Q: What chemical problem does this site pose?

A: The target, a DUF3781 domain-containing protein from Flavobacteriales, offers a largely helical surface where acidic and basic side chains lie among hydrophobic ones. A binder has to cover the greasy parts without burying a charge that lacks a partner. Every structure and outcome here is computed, so effects on binding are plausible estimates, not measurements.

Q: The target sequence is: MKNYKKELIDKIGYTELVYGRIKKKLTLDFTNDKIEELILAIISETDEHDFIKTGKNIYITDNIRNIRLTINSYTNRIITADKLNKIKNAKNKQIS

The starting nanobody is: QVQLVESGGGSVQPGESLRLSCQASGRIISKSFMAWYRQAPGKQRELVARITVDGGSNYGDSAWGRFTISRDNTRNTVYLQMTSLNVEDTAVYYCNGFRTEYVGGLLAYDYWGRGTQVTVSS

With each chain numbered sequentially, not by an antibody scheme, what happens on mutating the binder's phenylalanine 33 to tyrosine, in CDR1?

A: Predicted binding is far weaker. Phe33 rests against the target's Glu37, Leu40 and Ala41, whereas the mutant cannot be placed reliably. The added hydroxyl may lack room or a partner there.

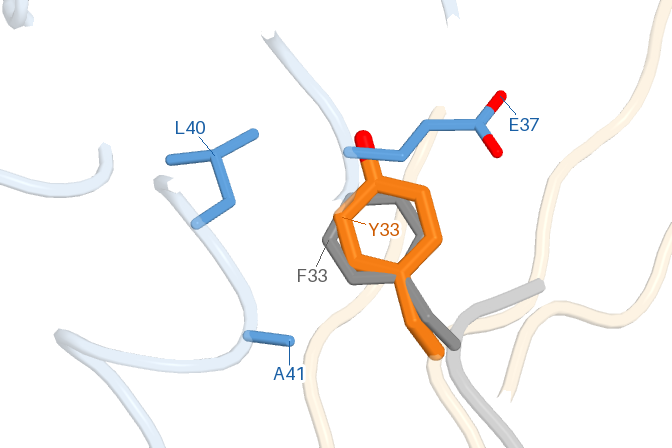
Phenylalanine 33 to tyrosine near target Glu37, Leu40 and Ala41, with the old side chain gray, the new orange and the target blue. These views use one predicted model apiece and draw its polar contacts as dashes; the description keeps to bonds found in a majority of the models.

Q: What about phenylalanine 98 to aspartate with alanine 108 to leucine, both in CDR3?

A: The mutant ranks far worse, with no dependable binding mode. Phe98 normally nestles among target Phe30, Lys34, Glu37 and Leu38, and Ala108 also touches Phe30. Aspartate would put a charge on this greasy patch and leucine might crowd it, but their effects cannot be separated.

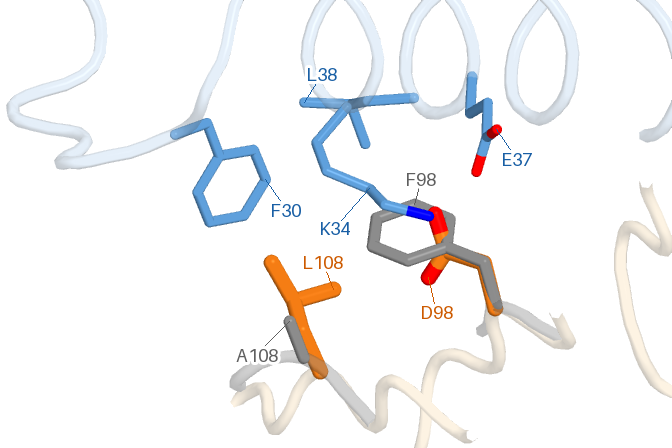
Phenylalanine 98 to aspartate and alanine 108 to leucine, overlaid on the earlier pose, with target Phe30, Lys34, Glu37 and Leu38.

Q: And threonine 52 to leucine with aspartate 54 to lysine, in CDR2?

A: It ranks lower. Leu52 keeps threonine's contact with target Ser44 and adds Ile9, while position 54 trades glancing contacts with Lys5 and Ser44 for packing against Glu45. The binder's Arg50 gains target Leu40 but loses its bonds to Asp33 and its packing against Glu36, which may outweigh the gains.

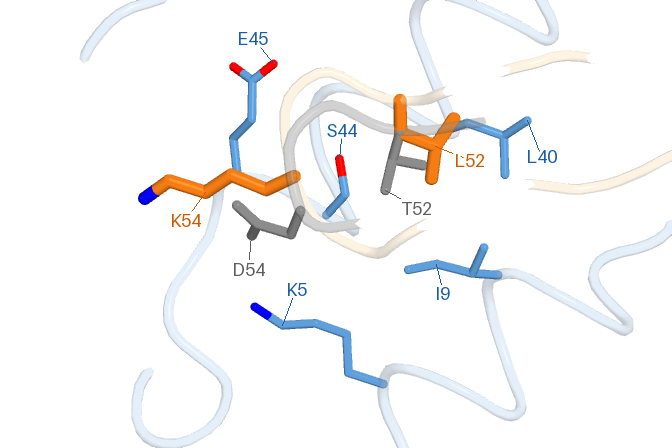
Threonine 52 to leucine and aspartate 54 to lysine, with target Lys5, Ile9, Leu40, Ser44 and Glu45.

Q: How does tyrosine 102 to leucine fare, in CDR3?

A: It is predicted to be harmless, ranking about the same. Tyrosine lies against target Arg65 and Asn66 and hydrogen-bonds to the latter. Leucine keeps only Arg65, so the Asn66 contact seems dispensable.

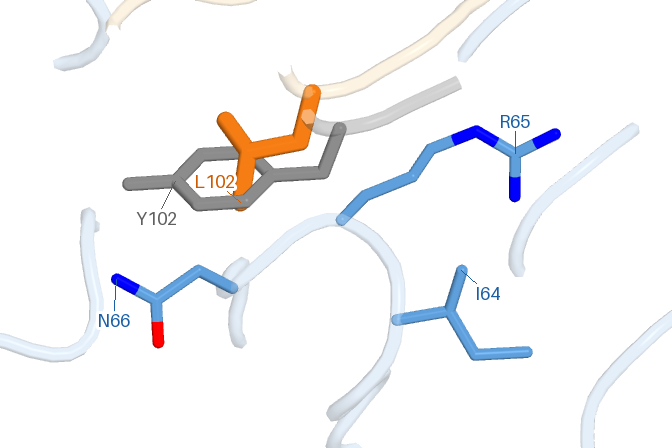
Tyrosine 102 to leucine, with target Ile64, Arg65 and Asn66.

Q: What of aspartate 54 to asparagine with serine 57 to threonine, in CDR2?

A: Predicted binding is far stronger, and this becomes the best design so far, carrying both mutations forward. Where aspartate only grazes the target, Asn54 hydrogen-bonds to Ser44, including its backbone. An amide can donate hydrogen bonds and avoids a negative charge near target Glu45. Thr57, like serine, just brushes target Ile9 and Asp10. The contacts point to Asn54, though neither mutation is tested alone.

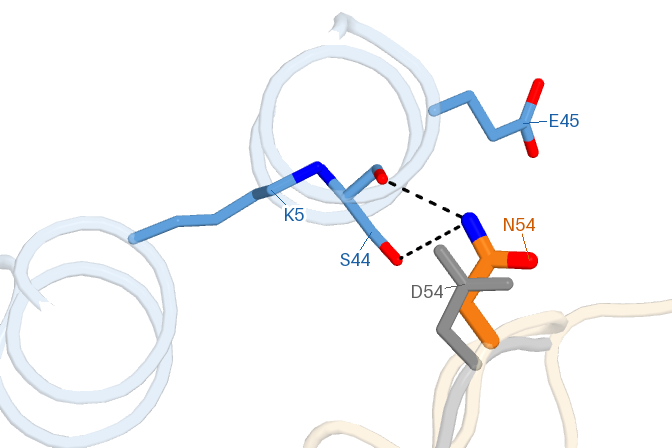
Aspartate 54 to asparagine, with target Lys5, Ser44 and Glu45.

Q: On that design, what does phenylalanine 33 to histidine do?

A: It ranks far lower. Histidine keeps target Ala41 and hydrogen-bonds to Glu45, but leaves Glu37 and Leu40, and the binder's Arg50 loses its bonds to target Asp33. The new polar contact apparently cannot repay those losses.

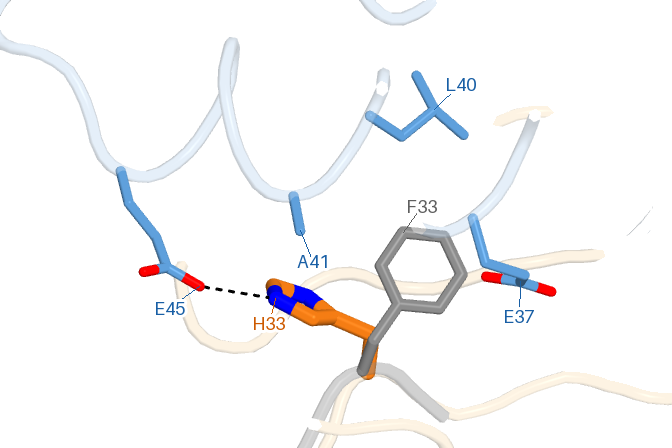
Phenylalanine 33 to histidine, with target Glu37, Leu40, Ala41 and Glu45.

Q: And phenylalanine 98 to tyrosine with leucine 106 to aspartate, in CDR3?

A: The pair is predicted to be very harmful, and no trustworthy complex emerges. Leu106 ordinarily sits against target Leu28, Leu38 and Arg65, sharing Leu38 with Phe98. Both mutations add polarity to this hydrophobic cluster, so either could be responsible.

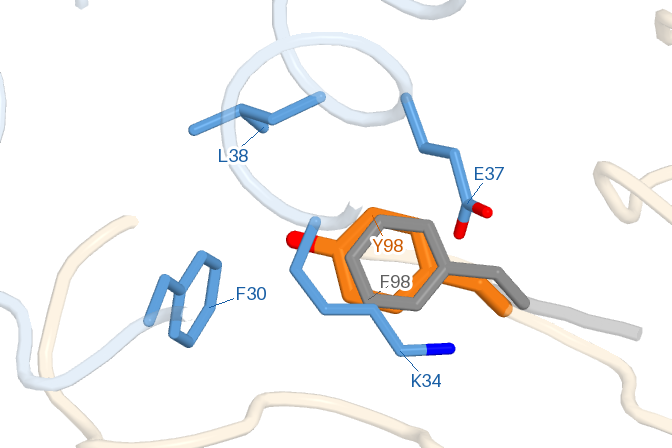
Phenylalanine 98 to tyrosine, with target Phe30, Lys34, Glu37 and Leu38.

Q: What about asparagine 54 to aspartate with asparagine 58 to tyrosine, in CDR2?

A: This mutant ranks far worse, and its placement is uncertain. Besides removing the amide that bonds to target Ser44, it replaces Asn58, which hydrogen-bonds to the backbone of target Ile9 and Asp10 and touches Leu40. The starting design docks with Asp54, which casts suspicion on the bulky tyrosine without isolating it.

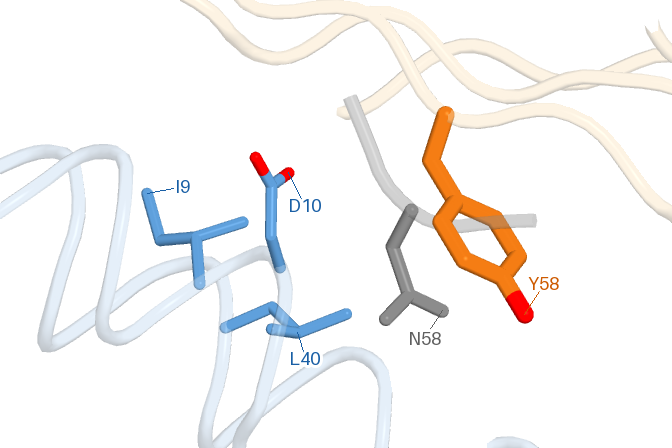
Asparagine 58 to tyrosine, with target Ile9, Asp10 and Leu40.

Q: How about arginine 50 to lysine, also in CDR2?

A: It is predicted to bind far worse, with no reliable pose. Arg50 forms salt bridges with target Asp33, Glu36 and Glu37 and a hydrogen bond to the Asp33 backbone. Lysine keeps the charge, but its single amino group probably cannot span the three acids as a broad guanidinium can.

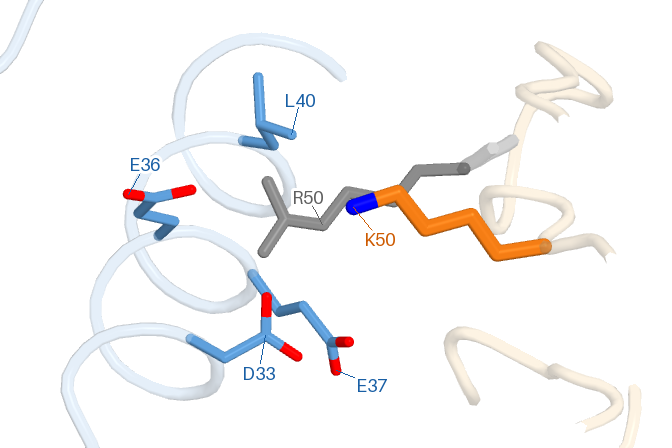
Arginine 50 to lysine, with target Asp33, Glu36, Glu37 and Leu40.

Q: And valine 53 to tyrosine, in the same loop?

A: Predicted binding is weaker. Valine hardly reaches target Glu45, while tyrosine presses against it, and the binder's Arg50 stops packing against target Glu36. Covering a carboxylate with a ring may be costly, but the contacts give no clear explanation.

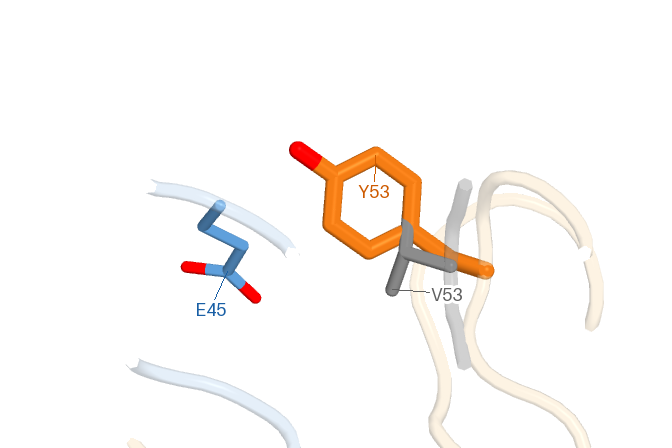
Valine 53 to tyrosine, with target Glu45.

Q: What happens with asparagine 58 to glycine plus phenylalanine 98 to aspartate?

A: The mutant ranks far lower and finds no convincing pose. Glycine removes the side chain that meets target Ile9, Asp10 and Leu40, and aspartate removes the ring from the Phe30 and Leu38 patch. Both mutants containing Asp98 fare badly, but each has a second mutation.

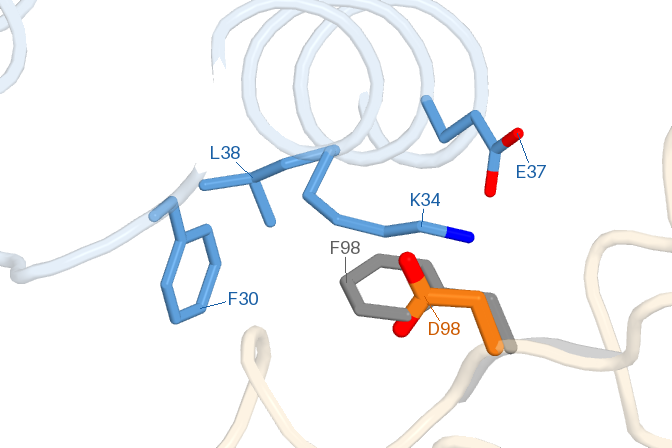
Phenylalanine 98 to aspartate, overlaid on the earlier pose, with target Phe30, Lys34, Glu37 and Leu38.

Q: What about leucine 106 to arginine?

A: It is predicted to be very harmful. Arginine gives up leucine's contacts with target Leu28, Leu38 and Arg65 and makes no stable ones of its own. The binder's Tyr102 also loses target Asn66, and its Ala108 loses Phe30. A positive charge among leucines and beside Arg65 plausibly pushes the loop away.

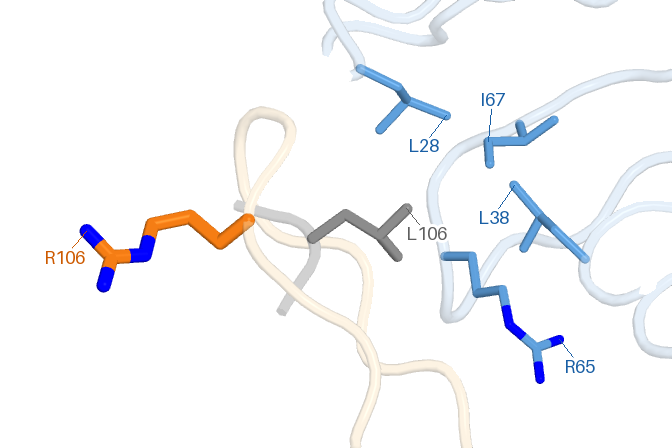
Leucine 106 to arginine, with target Leu28, Leu38, Arg65 and Ile67.

Q: And phenylalanine 33 to leucine?

A: It ranks better and is carried forward as the best design so far. Leucine holds target Glu37 and Leu40 but lets go of Ala41, and the binder's Arg50 loses packing against Glu36 while keeping its salt bridges. Lost contacts do not explain a gain. Given tyrosine and histidine, the position seems to prefer a compact, wholly nonpolar side chain.

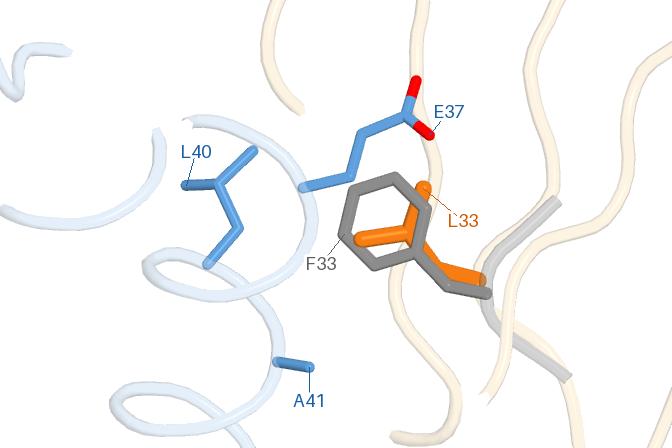
Phenylalanine 33 to leucine, with target Glu37, Leu40 and Ala41.

Q: From there, how does tyrosine 102 to asparagine do?

A: Predicted binding is essentially unchanged, so Tyr102 stays. Asparagine exchanges the contacts with target Arg65 and Asn66 for a hydrogen bond to the Ile64 backbone. With leucine also tolerated, this position looks permissive.

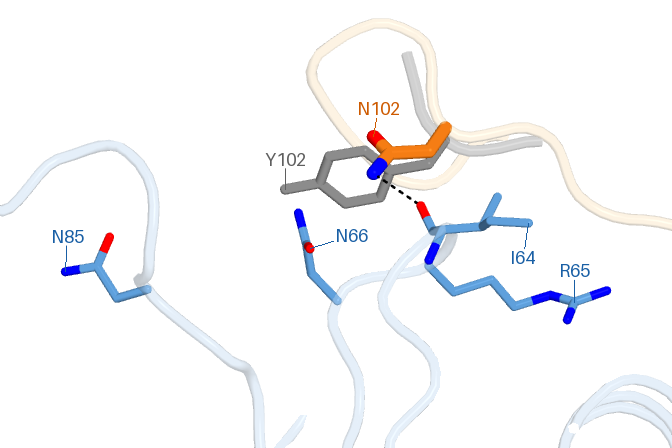
Tyrosine 102 to asparagine, with target Ile64, Arg65, Asn66 and Asn85.

Q: What of leucine 106 to valine?

A: It ranks about level, and Leu106 is kept. The shorter valine only skims target Leu28, Phe30, Arg65 and Ile67 and loses Leu38. Set beside arginine, this suggests that staying nonpolar matters more here than tight packing.

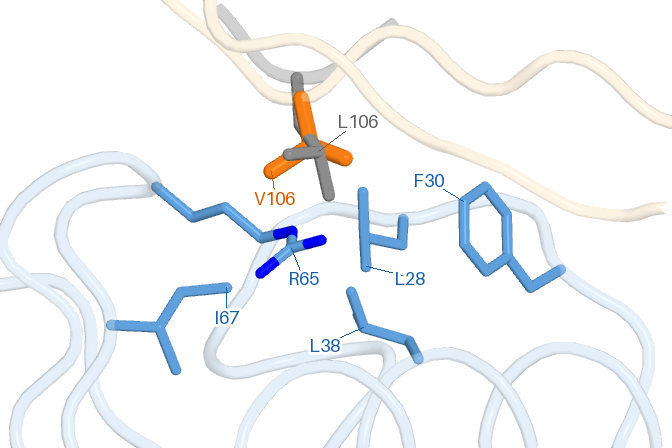
Leucine 106 to valine, with target Leu28, Phe30, Leu38, Arg65 and Ile67.

Q: And asparagine 58 to isoleucine with aspartate 110 to glycine, in CDR2 and CDR3?

A: Predicted binding is far weaker, and the binder shifts. Ile58 meets target Ser44 instead of bonding to Ile9 and Asp10, and Gly110 loses the salt bridge to target Lys34. The binder's Leu33 slides from target Glu37 and Leu40 to Ala41, and its Tyr37 stops packing against Asp33. New contacts, from binder Thr52 to Glu45 and binder Asp61 to Lys6, evidently do not compensate. Either lost polar anchor could cause the drift.

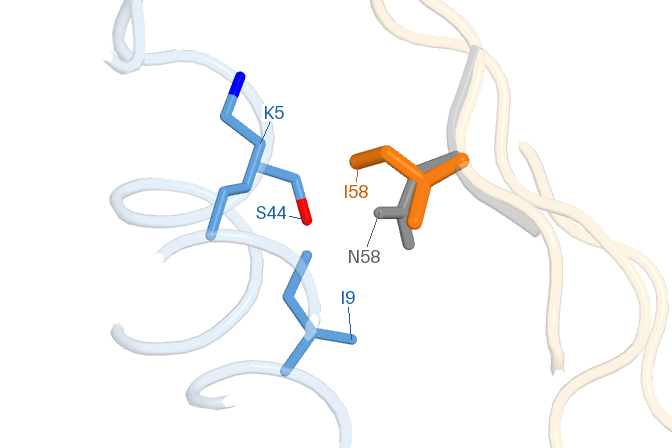
Asparagine 58 to isoleucine, with the old binder overlaid on the new pose and target Lys5, Ile9 and Ser44.

Q: Which design is best overall?

A: The one with Leu33, Asn54 and Thr57, which ranks far above the start and has a confidently predicted interface: QVQLVESGGGSVQPGESLRLSCQASGRIISKSLMAWYRQAPGKQRELVARITVNGGTNYGDSAWGRFTISRDNTRNTVYLQMTSLNVEDTAVYYCNGFRTEYVGGLLAYDYWGRGTQVTVSS

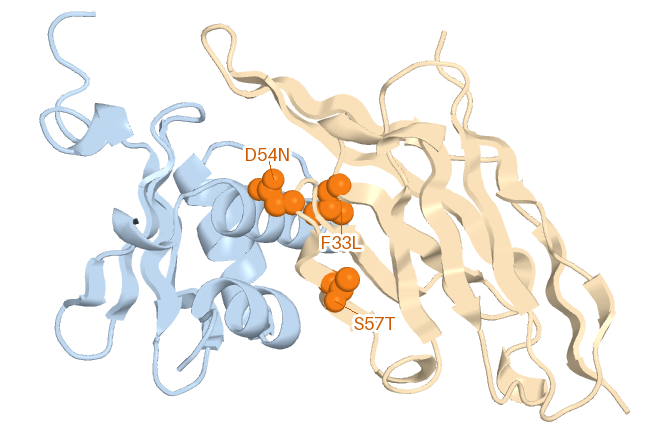
The final complex, target pale blue and binder pale orange, with side chains that differ from the start as orange spheres.

Q: So what does this target want from a binder?

A: The predictions favor arginine at binder position 50, facing the target's Asp33, Glu36 and Glu37, and a compact hydrophobe at 33 against Leu40. They favor a nonpolar side chain at 106 near target Leu28 and Leu38, while 102 can vary. On evidence from paired mutations only, they also favor Phe98 on target Phe30 and Leu38, Asn54 at Ser44 alongside binder Thr57, Asn58 at the Ile9 and Asp10 backbone, and Asp110 opposite Lys34. They disfavor lysine at 50, polar rings at 33, tyrosine at 53, charges in the CDR3 hydrophobic cluster, and new contacts that come at the cost of Arg50's salt bridges.